Side-chain swaps in a minibinder against a YbjN domain-containing protein

The binder covers a mixed surface on a YbjN domain-containing protein from a Planctomycetota bacterium, made up of one helix, several strands and the adjoining loops. Nothing here has been tested at the bench: the structures and all changes in binding come from computation.

Target sequence: MFGEVDSAELYNKARRFFDEDEWFFEEDLENNALVSRFRGENGVWTCLARVQGPLVVFYSLLEVRVPEERRDAMAEFITRANYGLPFGAFEMDYSDGEVRLRTGFFTADVDFTTTHMRNIVYANLLTMDRYLPGIMRVIYGREDPKAVVEEIEREQDD

Starting binder, a 78-residue helical miniprotein: NSDELYSLEEFRKIERRFERLGERVNESGDPELIADLVDLGIDFDRLVVLHLDPSAKEEYNEFARRFLRDIEEIRARL

In silico complex, binder last:
Amino acid sequence: MFGEVDSAELYNKARRFFDEDEWFFEEDLENNALVSRFRGENGVWTCLARVQGPLVVFYSLLEVRVPEERRDAMAEFITRANYGLPFGAFEMDYSDGEVRLRTGFFTADVDFTTTHMRNIVYANLLTMDRYLPGIMRVIYGREDPKAVVEEIEREQDD
Amino acid sequence: NSDELYSLEEFRKIERRFERLGERVNESGDPELIADLVDLGIDFDRLVVLHLDPSAKEEYNEFARRFLRDIEEIRARL
């Protein structure tokens, strides 16, 4: 049984992280969400932080949609990339080709802090930044997802 | 004038130009053009992100003009 969770308190802790880290963000209070954008080394994408009951979830979202004919290749890319991730998961909505990376924290019976928020946010951003060129190679370069993932993961070993 | 390319109609024109370029580049099979197209795909994500942010109109228009120039540079090599 989960302990009692104050969603407003969790939202305020998440927002405090973004304020303290000096993010520009917009609030979507109807959805308990914070929306921003991030410029990584390899591109720019949309970020969404959401509080849902005891869950704090962070998404890096690509605004580029995977065209239908490349979605099976992207699903293979995602499956292979995820196997190597110690934290978080890439996801694709097959119906519209949206790709996102999810990290999160389950706060039931745990004191959630801005340090926890920082960790789930920056682990997400670093991972999206690393794989973003590979995602685009699969979409626009029509490259083999196995080869692309192997190249990305080989490069991070130095 | 800062809103010249920001409208949804103008954005969709840019999107269609990029999609048509992608088709031609892939038909060419030229690996250097394909690599350039991949880089442009990264830029396209940034373009959409900026388009969706009303506070970024000026940045969007500047980047959209650069994006269109990059399209034409690739197109000229076809």
């Amino acid at each position: 049984m989960f302990g009692e969770v104050d969603s407003a308190e969790l939202y305020n802790k998440a927002r405090r992280f973004f304020d303290e880290d000096e993010w520009f963000f917009e609030e979507d209070l109807e959805n308990n969400a914070l929306v921003s954008r991030f410029r990584g080394e390899n591109g720019v994408w949309t970020c969404l932080a959401r509080v849902q009951g005891p869950l704090v979830v962070f998404y890096s979202l690509l605004e580029v949609r995977v065209p239908e004919e490349r979605r099976d290749a992207m699903a293979e890319f995602i499956t292979r990339a995820n196997y190597g991730l110690p934290f978080g998961a890439f996801e694709m909505d097959y119906s519209d080709g949206e790709v996102r990376l999810r990290t999160g924290f389950f706060t039931a019976d745990v004191d959630f802090t801005t340090t926890h928020m920082r960790n789930i946010v920056y682990a997400n951003l670093l991972t999206m930044d690393r794989y973003l060129p590979g995602i685009m190679r699969v979409i626009y370069g029509r490259e083999d997802p196995k080869a692309v993932v192997e190249e990305i993961e080989r490069e991070q070993d130095d | 004038n800062s809103d010249e390319l920001y409208s949804l109609e103008e954005f969709r024109k840019i999107e269609r130009r990029f999609e048509r370029l992608g088709e031609r580049v892939n038909e060419s099979g030229d690996p250097e053009l394909i690599a350039d197209l991949v880089d442009l795909g990264i830029d396209f994500d940034r373009l959409v992100v900026l388009h969706l942010d009303p506070s970024a109109k000026e940045e969007y228009n500047e980047f959209a003009r650069r994006f269109l120039r990059d399209i034409e540079e690739i197109r000229a090599r076809l």

Each step makes one swap in the parent sequence, meaning the best design up to that point.

The first swap is V38L. In the binder's second helix, Val38 rests against Met136, Arg137 and Tyr140 of the target helix. The V38L form is predicted to perform far worse than the parent sequence, and no reliable complex emerges. The longer leucine probably does not fit where the two helices meet.

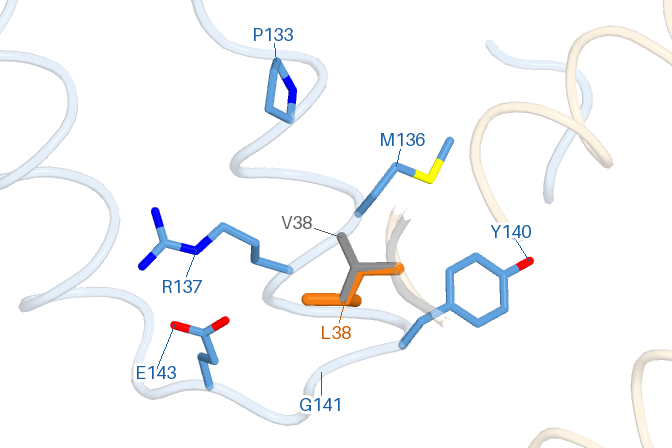
V38L overlaid on the parent pose near target Met136, Arg137 and Tyr140, with the old side chain gray, the new one orange and target residues blue. Only one of the repeated predictions is pictured each time, with dashes for its possible hydrogen bonds; a bond that most other predictions lack is treated as absent in the text.

E59L replaces a glutamate in the binder's third helix that forms salt bridges with target Arg37 and Arg39. In the model, this variant seems to bind much less strongly than the parent, and its placement is uncertain. Leucine likely leaves the two arginines without a compensating charge.

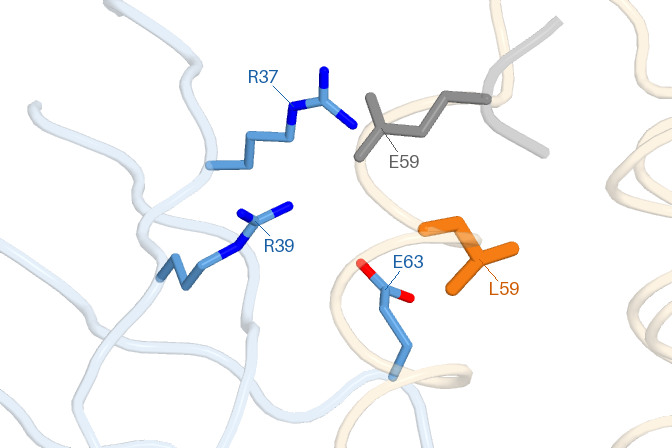
E59L overlaid on the parent pose, with target Arg37, Arg39 and Glu63.

L52I alters a second-helix leucine that lies against target Glu63. The swap is predicted to leave binding essentially unchanged. Isoleucine keeps the contact, suggesting that branching matters little here.

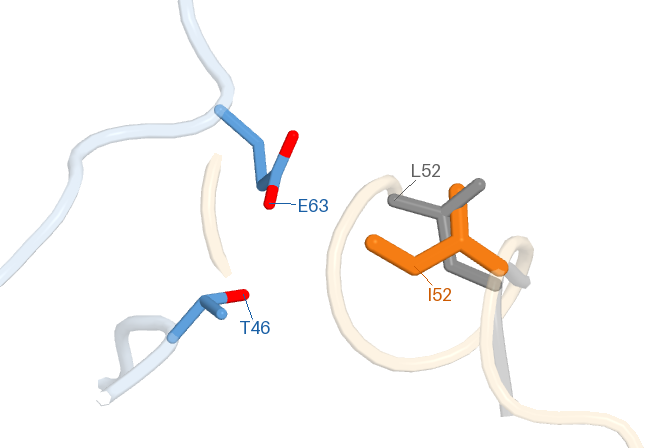
L52I beside target Thr46 and Glu63.

F44H changes a second-helix phenylalanine that only grazes target Val64 and Tyr140. Introduced into the parent sequence, it produces a loss in predicted binding. Histidine meets Val64 and hydrogen bonds to Tyr140, so the contacts alone do not explain the loss. Sheltering a more polar ring may cost more than the bond returns.

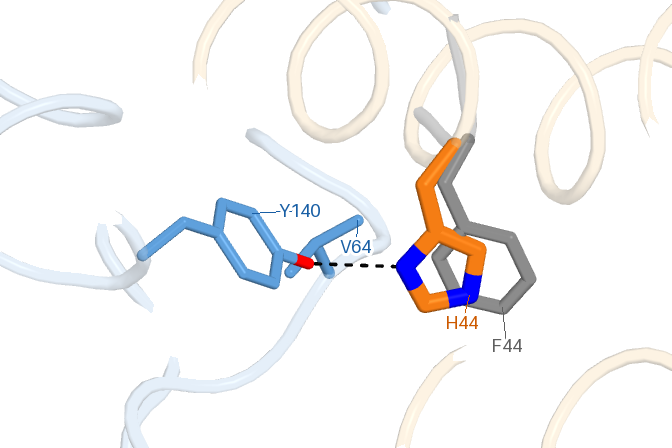
F44H beside target Val64 and Tyr140.

D45A removes a second-helix aspartate that contacts target Leu62 and Val64 and hydrogen bonds to the backbone of Glu63 and Val64. Against the target, the modelled D45A form performs far worse than the parent and finds no dependable position. Alanine's side chain cannot make those bonds, which probably anchor the binder to this loop.

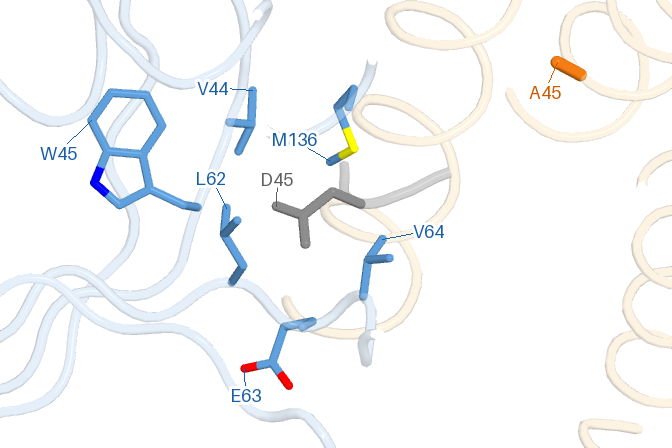
D45A overlaid on the parent pose, with target Val44, Trp45, Leu62, Glu63, Val64 and Met136.

E59I returns to the binder glutamate paired with target Arg37 and Arg39. The variant is expected to bind much less strongly than the parent, and the complex cannot be modelled with confidence. As with leucine, the likely cause is a hydrocarbon facing two positive charges.

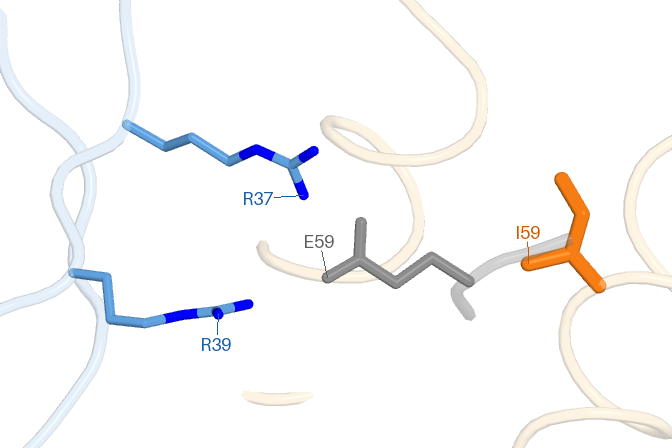
E59I overlaid on the parent pose, with target Arg37 and Arg39.

N26H lies in the binder's first helix, where asparagine touches target Arg142. The swap is predicted to strengthen binding. Histidine keeps that contact, adds one with Gly141 and hydrogen bonds to the backbone of Tyr140. Its ring appears to reach an exposed carbonyl at the end of the target helix. The N26H variant becomes the parent sequence.

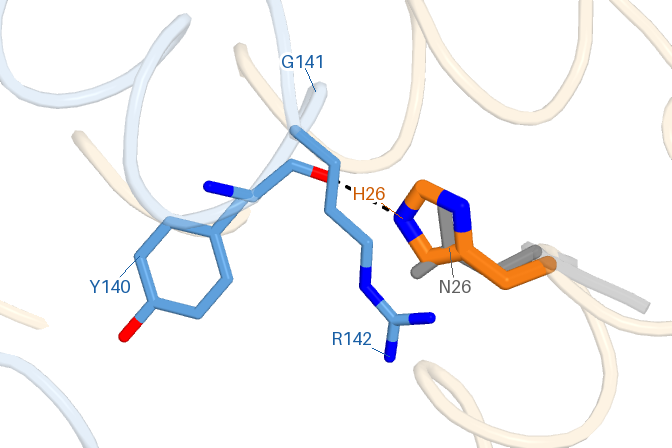
N26H beside target Tyr140, Gly141 and Arg142.

E59K reverses the charge of the binder residue that bridges to target Arg37 and Arg39. It produces a loss in computed binding relative to the new parent. The salt bridges vanish, and lysine sits near Arg37, which probably repels it. The contacts do not show why this costs less than leucine or isoleucine did, though lysine is more easily solvated.

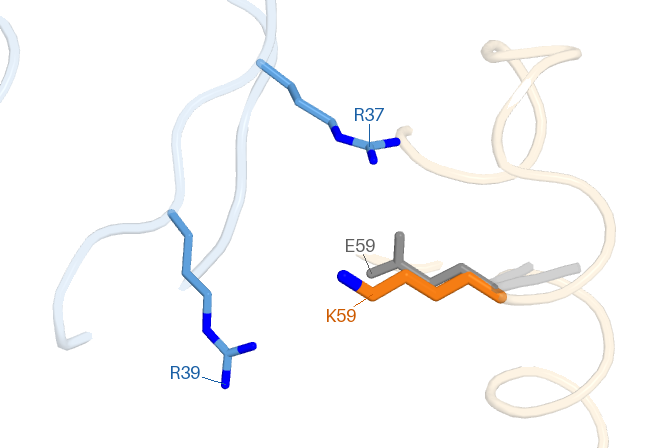
E59K beside target Arg37 and Arg39.

G41M adds a long side chain to the second helix, where glycine lightly brushes target Val64, Met136 and Tyr140. This form is predicted to perform far worse than the parent, with no trustworthy binding arrangement. The absence of a side chain probably lets the helix approach closely, leaving no room for methionine.

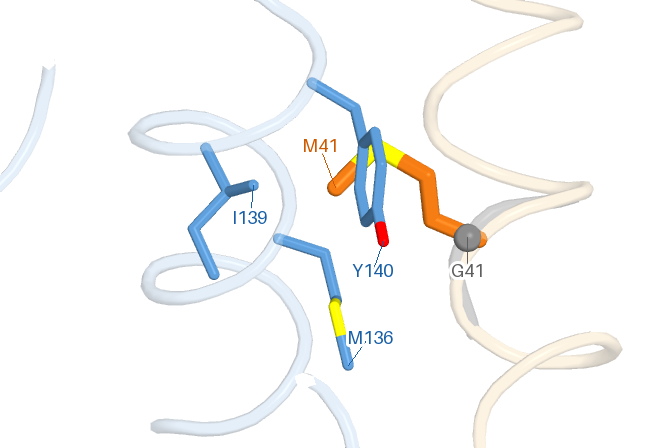
G41M overlaid on the parent pose, with target Met136, Ile139 and Tyr140.

V49A trims a second-helix valine that contacts target Arg37, Val44, Trp45 and Glu63. In the model, the variant seems to bind about as strongly as the parent. Alanine only skims target Thr46 and Glu63, while binder Asp45 gains contact with Glu63. That gain may offset the loss, or the valine may contribute less than its contacts suggest. Val49 is retained.

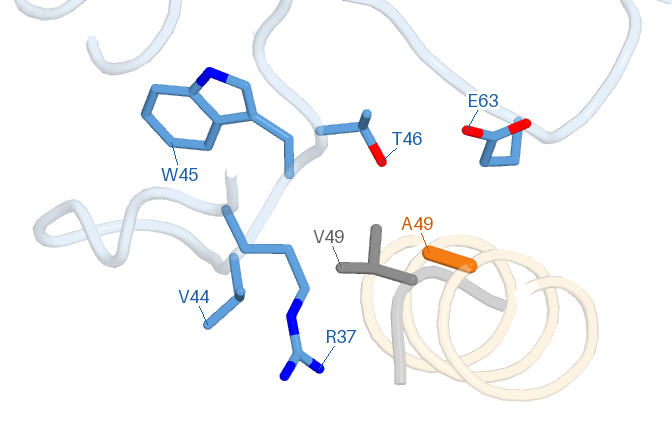
V49A beside target Arg37, Val44, Trp45, Thr46 and Glu63.

D45N exchanges an acid for an amide. In the current parent, Asp45 touches target Leu62, Val64 and Met136 and bonds to the backbone of Glu63 and Val64. The swap is predicted to strengthen binding. Asparagine loses the Leu62 contact but keeps the others and adds a hydrogen bond to the backbone of target Val44. An amide can donate as well as accept, which likely suits this backbone-lined site, and it avoids burying a charge. D45N joins N26H in the parent sequence.

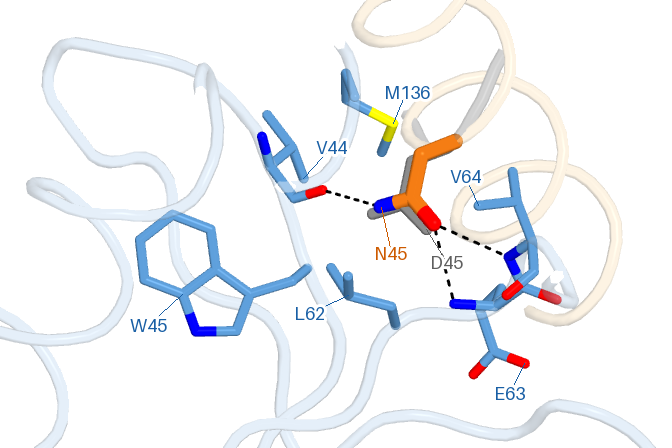
D45N beside target Val44, Trp45, Leu62, Glu63, Val64 and Met136.

L50N affects a second-helix leucine that makes only marginal contact with target Arg37. It produces a large loss in predicted binding, and the binder's position becomes uncertain. So slight a contact does not explain this. Leucine may instead support the binder's own fold, for which a polar residue with weak helix propensity is poorly suited.

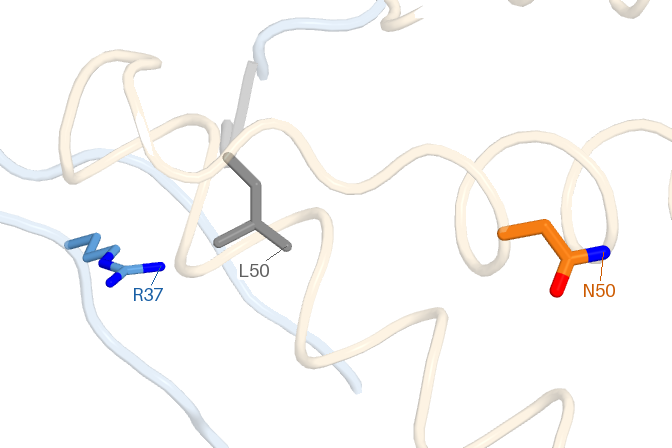
L50N overlaid on the parent pose, with target Arg37.

L50M changes the same leucine at the fringe of target Arg37. The modelled form performs on a par with the parent. Methionine makes similarly faint contact, consistent with a position that needs a hydrophobic, helix-friendly residue more than a particular target interaction.

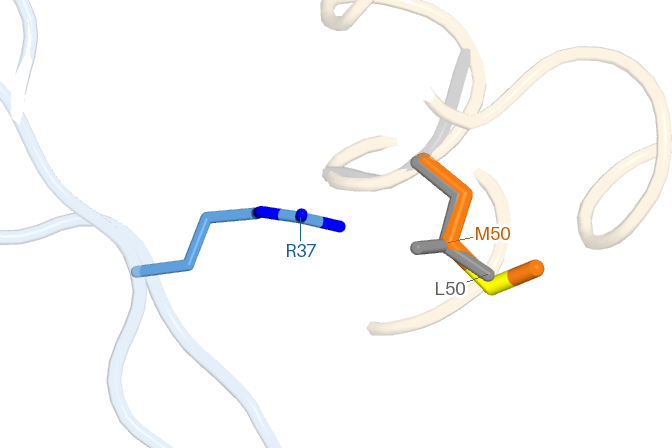
L50M beside target Arg37.

E59D shortens the binder acid that pairs with target Arg37 and Arg39. The variant is expected to bind about as strongly as the parent. Aspartate loses both salt bridges and only just reaches Arg37. Taken with the other swaps here, this suggests that negative charge near the arginines matters more than direct pairing. Glu59 stays.

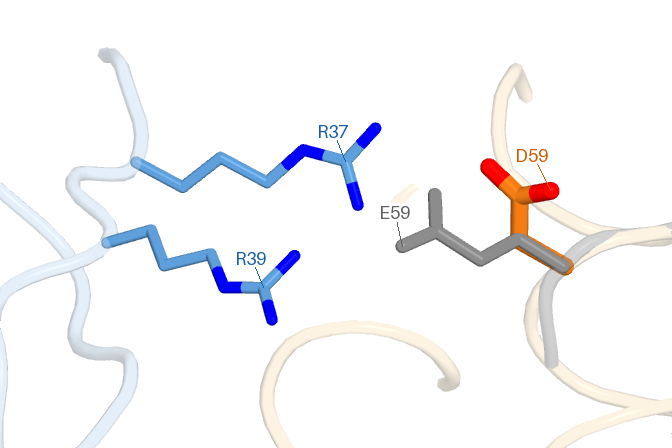
E59D beside target Arg37 and Arg39.

L52H puts a polar ring in place of the binder leucine lying against target Glu63. Binding is predicted to remain much the same. Histidine hydrogen bonds to Glu63, apparently an even trade for the leucine's packing.

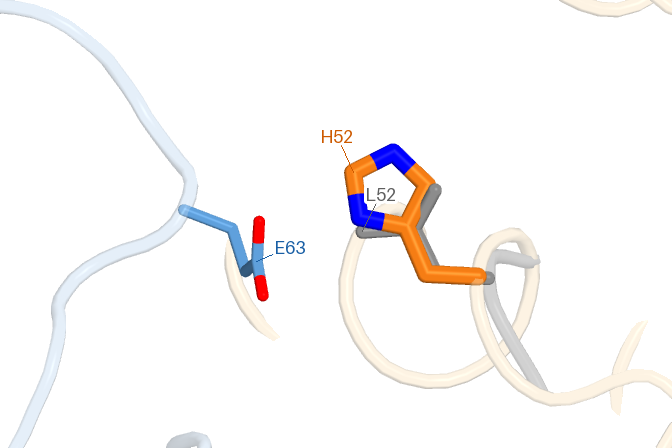
L52H beside target Glu63.

L52N places a small amide at that same point of contact with target Glu63. It produces no net change in computed binding. Asparagine also hydrogen bonds to Glu63, where competition from water may limit the benefit. Leu52 remains.

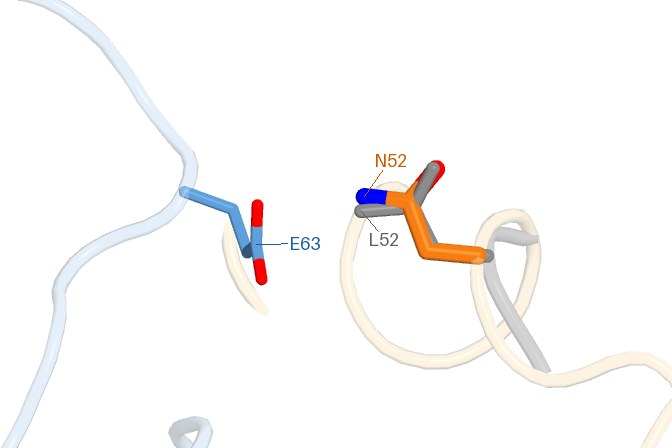
L52N beside target Glu63.

The best design overall carries N26H and D45N. It is predicted to bind better than the starting binder, and its interface is modelled with confidence. In that model, binder Glu23 also forms a salt bridge with target Arg142, and binder Phe44 settles against target Val64.

Final sequence: NSDELYSLEEFRKIERRFERLGERVHESGDPELIADLVDLGIDFNRLVVLHLDPSAKEEYNEFARRFLRDIEEIRARL

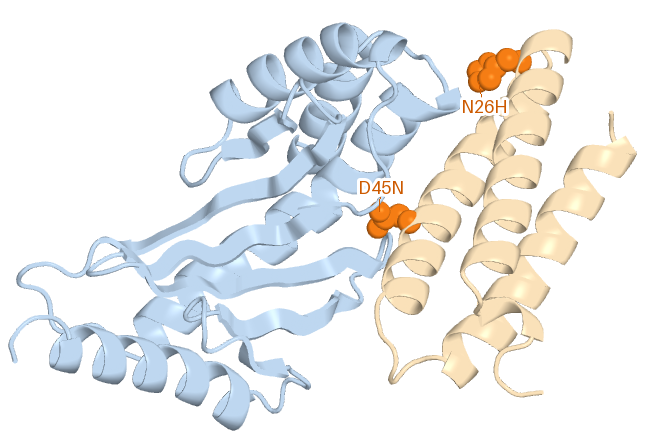
The final complex, with the target pale blue, the binder pale orange and the side chains changed from the start as orange spheres.

For this target, the predictions favor a close-fitting second helix, with valine at binder position 38 and glycine at 41 facing the target helix around Met136 and Tyr140. Binder Phe18, Ile34, Leu37 and Ile42 add hydrophobic contact there, although they were not varied. The preferred polar groups reach target backbone: histidine at binder position 26 for Tyr140, and asparagine at 45 for Val44, Glu63 and Val64. An acid is favored at binder position 59, near the target's Arg37 and Arg39, as are leucine or methionine at 50 and phenylalanine over histidine at 44. Position 49 tolerates alanine, and 52 accepts both nonpolar and neutral polar residues. The models argue against added bulk at 38 or 41, removing the hydrogen-bonding group at 45, asparagine at 50, and a hydrophobic or positive side chain at 59.